Researcher: The target is a cold-shock protein from Actinomadura, possibly just one domain of it, and the binder is a nanobody.

Target sequence: MPAGKVLRFDGIKGRGLITPEEGGAAITVHANDLQGDKYMFRPGAAVSYDIEHGDHGSKAVNVRLLDGDSPAILYALPGEMRDEESTSGDVLSMDEFIQEVTELIIRSMSTLSAEQIMELRTHLARFARSHKWIQE

Starting nanobody: QVKLQQSGGGLVQPGGSLRLSCAASESLSKFNILGWYRQAPGNQRELVATIFDDGDLWYADSVKGRFTISRDNAKNTVYLQMNNLEPGDTAVYYCNLLRESDDDSHSNYWGQGTQVTVSS

Predicted complex (target, then binder):
């Protein structure tokens, strides 16, 4: 199975790139082809994937994290989760999400008005909630 | 057909500088990712630097702070400025432009390669 490292994943555009371990051109991946929490696919993360060939090129599919952080949790049944025991993963509360997104927008899009920033972050929060990226 | 014409390599002493150029036969705006790769003898081709379609840049750790990728849209050209060159930078350098299609697939277009030799 091909393996590689995440070069970048843009959660807003739902698109990223993987650098193959064997070398050669970076290959694209879309959010729908990630297996697992998309926030875990940070730059440098080791992944395995399959290559799907289309008429005009290729993309990575069935992308999953290789490794190390996965084997841990044999004492927990699937679907059972305790908030105070969730020490892995970067799961944000609504308040934390709003704070971090607001700072990101301010630092990266300095020409937006405060009104535009507030409107944009509201849409982003609704989108993130619909995908269960945040804890209420 | 998309054609990429590279220039700018050569022989240089350690500590020296070179600028690689990669001229595309089409507008750079038609590509989503612009990048430079290199391949030393006996090694696999590795990514060195990238411009993403939102303008963010990425560099391999081995060249960070020494290499700069840039673009000139008027000339349809991608550049790699290489400063403080080391013998370990000796390789054939390839530009690569990536274009995504409407069907979510992508194509890679490669330049012909440019030899860079840093003599010890």
């Amino acid at each position: 199975m091909p393996a590689g490292k995440v070069l970048r994943f843009d959660g807003i555009k739902g698109r990223g790139l993987i650098t193959p371990e064997e070398g050669g051109a970076a290959i694209t991946v879309h959010a729908n082809d990630l297996q697992g929490d998309k926030y875990m696919f940070r730059p440098g993360a080791a992944v395995s994937y399959d290559i799907e060939h289309g008429d005009h090129g290729s993309k990575a599919v069935n992308v999953r994290l290789l490794d190390g952080d996965s084997p841990a949790i044999l004492y927990a049944l699937p679907g059972e989760m305790r908030d105070e025991e969730s020490t892995s993963g970067d799961v944000l509360s609504m308040d934390e999400f709003i704070q971090e997104v607001t700072e990101l927008i301010i630092r990266s899009m300095s020409t937006l008005s405060a009104e535009q920033i507030m409107e944009l972050r509201t849409h982003l929060a609704r989108f993130a909630r619909s995908h269960k990226w945040i804890q209420e | 057909q998309v054609k990429l014409q590279q220039s700018g390599g050569g022989l240089v002493q350690p500590g020296g500088s070179l600028r690689l150029s990669c001229a595309a036969s089409e507008s750079l705006s038609k590509f989503n990712i612009l990048g430079w790769y290199r391949q030393a003898p006996g090694n696999q081709r590795e990514l060195v630097a990238t411009i993403f379609d939102d303008g963010d840049l990425w560099y391999a750790d081995s060249v960070k702070g020494r290499f700069t990728i840039s673009r000139d849209n008027a000339k349809n050209t991608v550049y790699l400025q290489m400063n403080n060159l080391e013998p370990g930078d000796t390789a054939v350098y390839y530009c690569n432009l990536l274009r995504e299609s409407d069907d979510d697939s992508h194509s890679n277009y490669w330049g012909q390669g440019t030899q860079v030799t840093v003599s010890s």

Where does it sit?

Modeller: On the target's strands carrying L7, R8, R15, L17, T28 and S58, and on neighbouring loops. Numbering is sequential along each chain, not by an antibody scheme. All structures and binding outcomes here are computed, not measured.

Researcher: The starting design is our reference. In its CDR3, S101 rests against the target's H56. What does S101V do?

Modeller: It is predicted to impair binding. No reliable pose emerges, so new contacts are unknown. A branched, nonpolar side chain may suit this loop less well than serine.

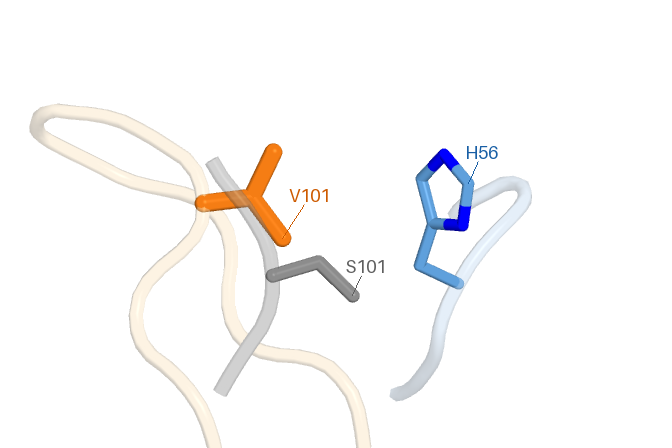
S101V beside the target's H56, with the old side chain gray, the new one orange and target residues blue. Each close-up shows one of several predicted models, with close polar atoms joined by dashes; the text counts only contacts that most of the models share.

Researcher: F52 in CDR2 lies against the target's L7, R8 and L17. What about F52L?

Modeller: Computed binding goes down, and the nanobody's placement becomes uncertain. Leucine keeps the hydrophobic character, but probably cannot cover two leucines and an arginine as a flat ring does.

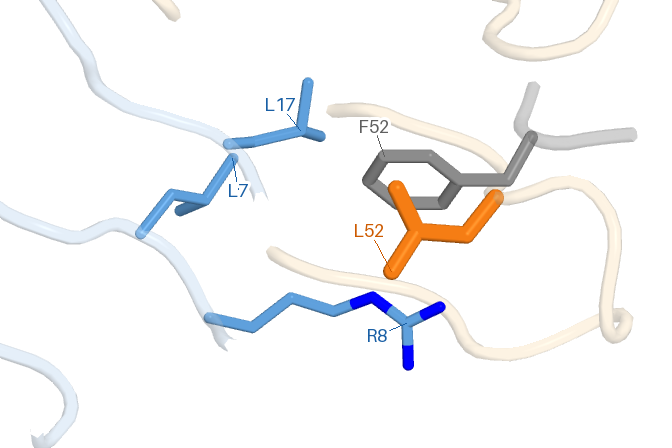
F52L with the target's L7, R8 and L17.

Researcher: The binder's D56, also in CDR2, only grazes the target's R8. How does D56G fare?

Modeller: It brings a predicted loss, with no dependable pose. So faint a contact hardly explains that, though glycine could loosen the loop, and it removes a negative charge near arginine.

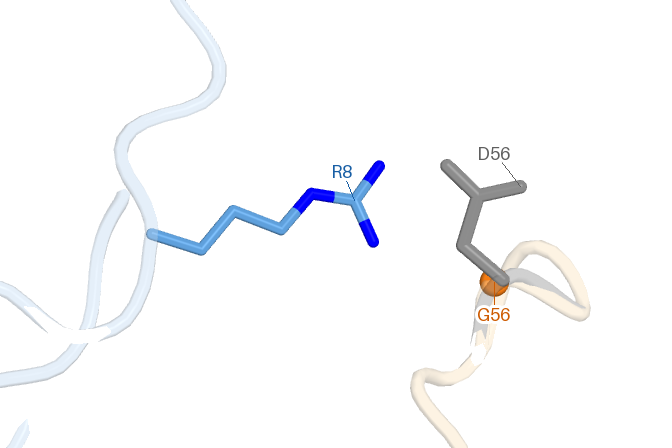
D56G laid onto the reference pose, near the target's R8.

Researcher: H106 in CDR3 touches the target's I27, T28 and S58. It hydrogen-bonds to T28 and to the backbone of S58, and the two backbones also pair. And H106R?

Modeller: That substitution is predicted to impair binding and leaves the pose unresolved. A long, positive side chain may be hard to accommodate where the chains run so close.

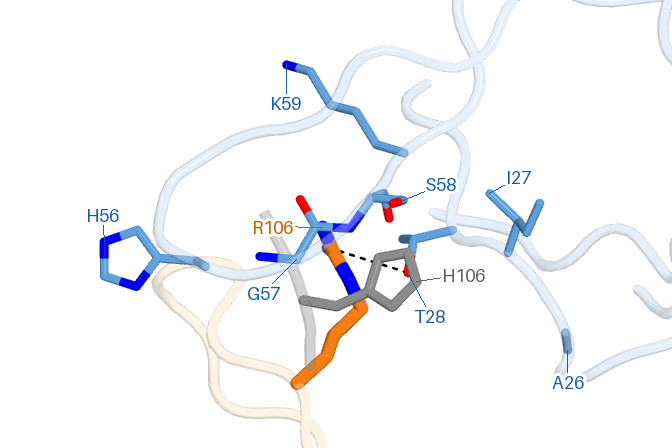
H106R with the target's A26 to T28 and H56 to K59.

Researcher: N108 in CDR3 sits against the target's A25. What happens with N108F?

Modeller: Computed binding falls, without a trustworthy pose. The binder's Y37 and W110 already meet that alanine, so another ring might crowd it.

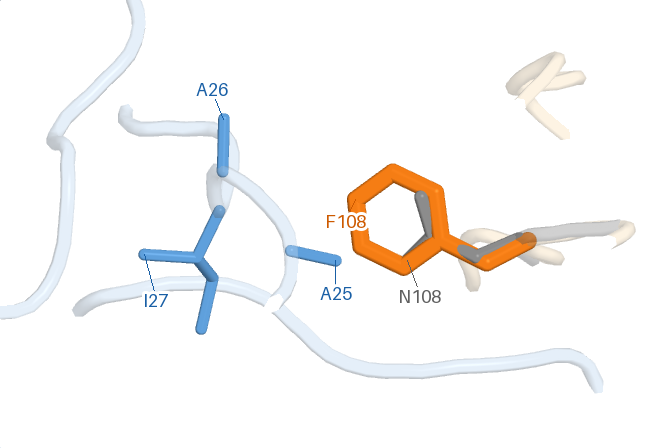
N108F laid onto the reference pose, with the target's A25, A26 and I27.

Researcher: S105 in CDR3 contacts the target's G57. What does S105L give?

Modeller: Predicted binding is about the same, so the reference stays. Leucine reaches the target's G54, H56, G57, S58 and K59. There seems to be room here, but extra nonpolar contact alone apparently earns little.

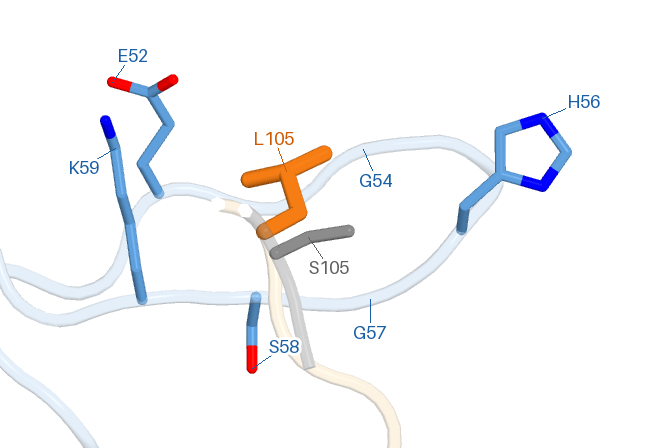
S105L with the target's E52, G54 and H56 to K59.

Researcher: Back to the binder's H106, bonded to the target's T28 and S58. What about H106Y?

Modeller: Computed binding hardly changes, and the substitution is not kept. The pose shifts: tyrosine hydrogen-bonds to the target's R15 and lies against R15 and T28. The S58 bonds disappear, as does packing between the binder's Q44 and the target's E22. New contacts may simply offset lost ones.

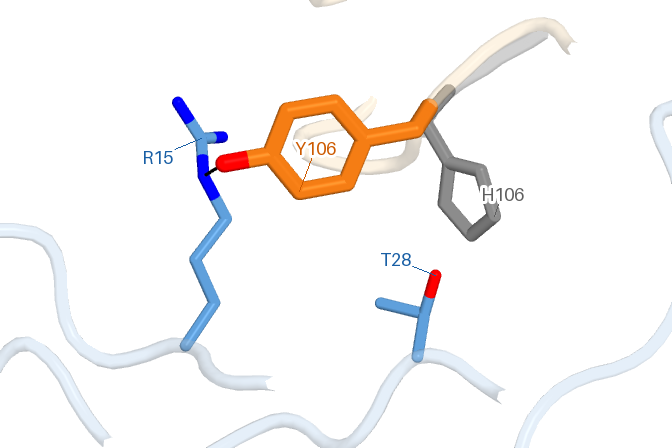
H106Y with the target's R15 and T28, the old binder laid onto the new pose.

Researcher: L98 in CDR3 lightly brushes the target's L17, A26 and T28. How does L98F do?

Modeller: The result is a predicted loss, with no clear placement. Light contact need not mean spare room, and the ring may be too bulky.

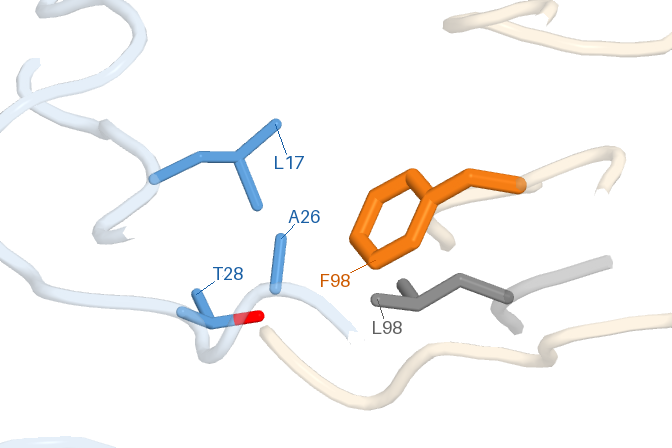
L98F with the target's L17, A26 and T28.

Researcher: E100 in CDR3 touches the target's R15 and T28, forming a salt bridge with R15. What follows from E100K?

Modeller: A large predicted loss, and no convincing pose. Reversing the charge likely turns attraction to the arginine into repulsion.

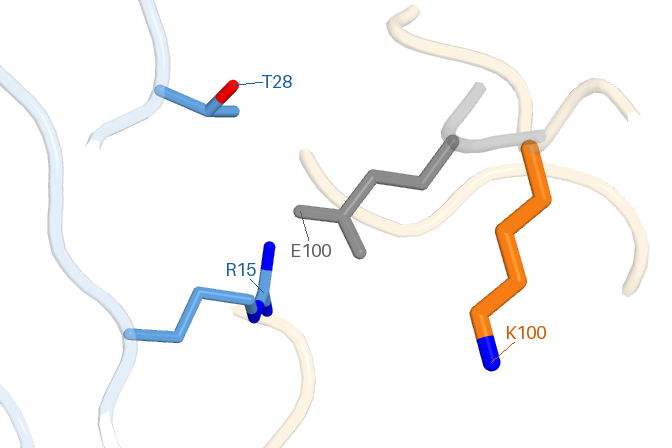
E100K laid onto the reference pose, with the target's R15 and T28.

Researcher: Take the binder's F52 again, over the target's L7, R8 and L17. What does F52D do?

Modeller: Computed binding goes down, and the pose is uncertain. Aspartate could in principle pair with R8, but it offers the leucines little. Together with F52L, this suggests the broad aromatic surface matters.

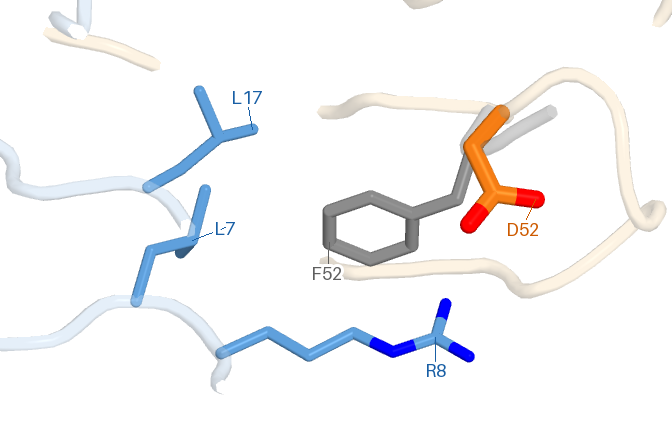
F52D laid onto the reference pose, with the target's L7, R8 and L17.

Researcher: And N108Y, at the binder position that meets the target's A25?

Modeller: It is predicted to impair binding, leaving no reliable pose. Tyrosine's hydroxyl does not rescue the ring, which fits the idea of limited space.

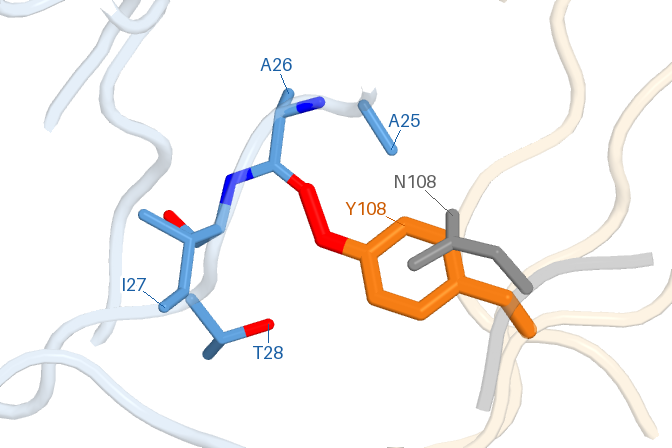
N108Y with the target's A25 to T28.

Researcher: D54 in CDR2 forms a salt bridge with the target's R8. What about D54R?

Modeller: Computed binding drops, and no placement is convincing. The substitution would set arginine against arginine, probably repelling a positive patch that aspartate complements.

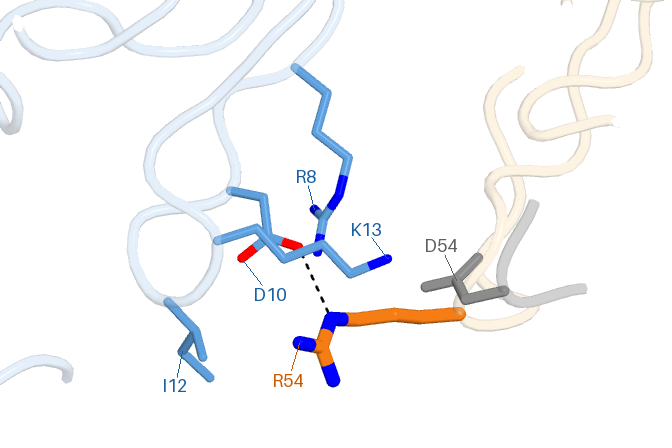
D54R with the target's R8, D10, I12 and K13.

Researcher: Its neighbour D53 makes a salt bridge to the target's K13. How does D53P fare?

Modeller: Predicted binding holds roughly level, and the reference is unchanged. Proline has no lasting target contact, but the binder's D104 gains a salt bridge to the target's R15, which may compensate.

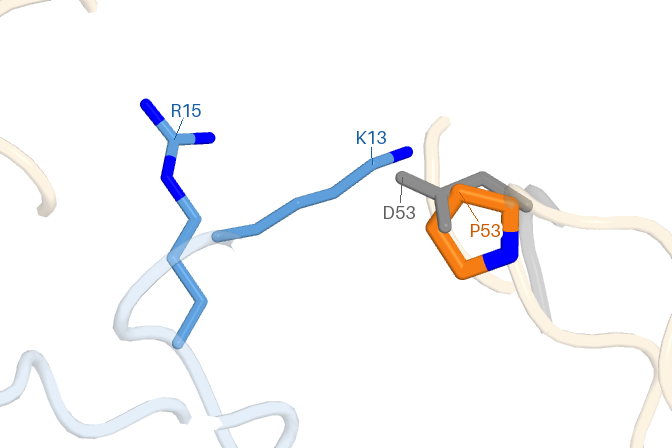
D53P with the target's K13 and R15.

Researcher: What if that same partner of the target's K13 changes by D53I?

Modeller: Here there is a predicted loss, with the pose unresolved. Proline also gives up the salt bridge, so that cannot be the whole reason. Isoleucine may suit the turn's shape or polar surroundings less well.

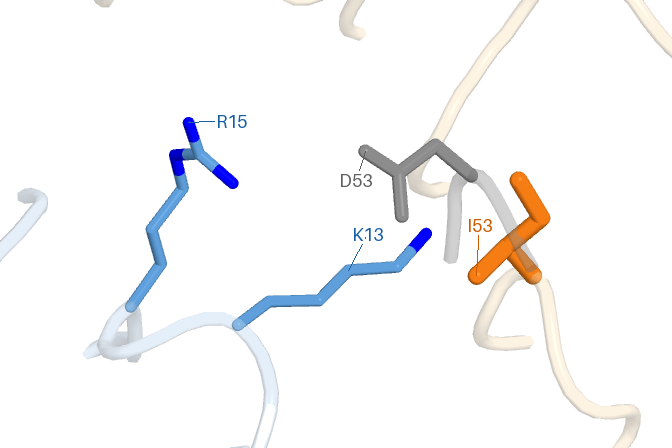
D53I with the target's K13 and R15.

Researcher: Returning to the binder's S105, beside the target's G57, what does S105Y do?

Modeller: It is predicted to improve binding, and this design becomes the reference. Tyrosine lies along the target's E52, G54, G57, S58 and K59 and hydrogen-bonds to E52. Leucine also widened the contact without a gain, so the likely advantage is a flat ring against a glycine-rich loop, with a hydroxyl that reaches the glutamate.

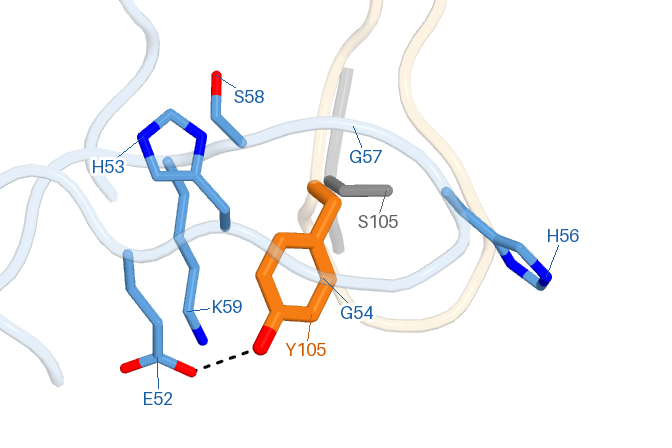
S105Y with the target's E52, H53, G54 and H56 to K59.

Researcher: With Y105 in place, consider the binder's H106, which touches the target's I27 and bonds to T28 and S58. What about H106A?

Modeller: That gives a large predicted gain and a new reference. Alanine still touches the target's T28 and keeps the backbone hydrogen bond with S58. Histidine's side-chain bonds are gone, and the binder's L98 and E100 lose contact with T28, so the contact changes alone do not explain it. A small side chain may let CDR3 settle more comfortably against the strand. That would fit arginine faring poorly and tyrosine shifting the pose, though both were tried before Y105 was present.

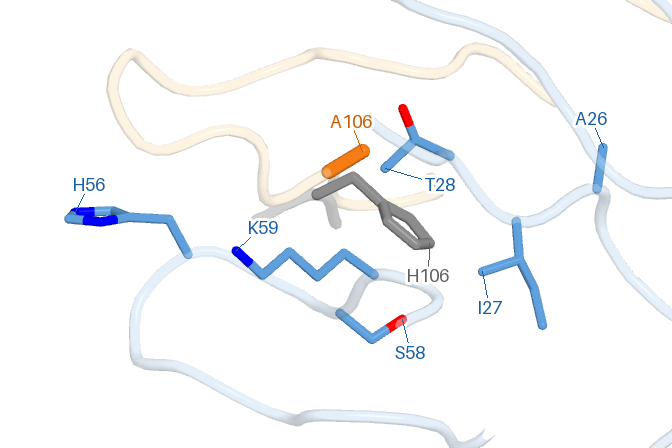
H106A with the target's A26 to T28, H56, S58 and K59.

Researcher: Which design comes out best overall?

Modeller: The one carrying S105Y and H106A. Its predicted binding is far better than the start's, with moderate confidence in the interface. In it, the binder's Y105 also touches the target's H53, and the binder's S107 hydrogen-bonds to the backbone of the target's H56.

Final nanobody: QVKLQQSGGGLVQPGGSLRLSCAASESLSKFNILGWYRQAPGNQRELVATIFDDGDLWYADSVKGRFTISRDNAKNTVYLQMNNLEPGDTAVYYCNLLRESDDDYASNYWGQGTQVTVSS

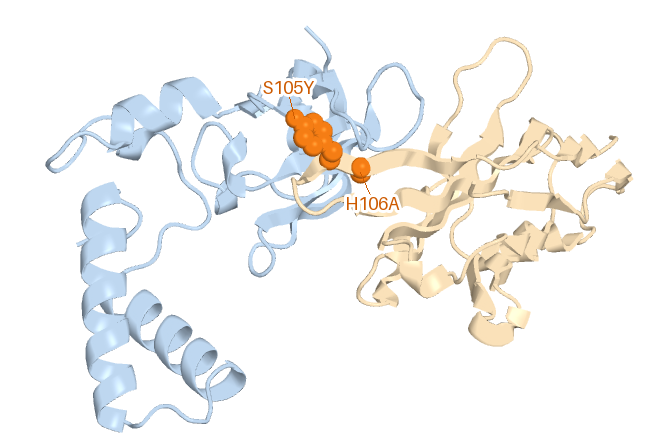
The whole final complex, with the target pale blue, the binder pale orange and the side chains changed by S105Y and H106A as orange spheres.

Researcher: So what does this target want from a binder?

Modeller: The predictions favor acidic side chains facing its arginines, above all the binder's E100 at the target's R15, and also D54 at R8. They favor an aromatic ring at binder position 52, covering the target's L7, R8 and L17. In CDR3, they favor tyrosine at 105, reaching the target's E52, and a small residue at 106 that preserves the backbone bond with the target's S58. The binder's framework residues Y37, Q44, R45 and W110 meet the target's loop from E22 to A26, but no trial tests them.

On the binder, the predictions argue against positive charge at 54, 100 or 106, aromatic rings at 98 or 108, and leucine or aspartate at 52. They also disfavor valine at 101, glycine at 56 and isoleucine at 53, although the salt bridge from that last position appears replaceable.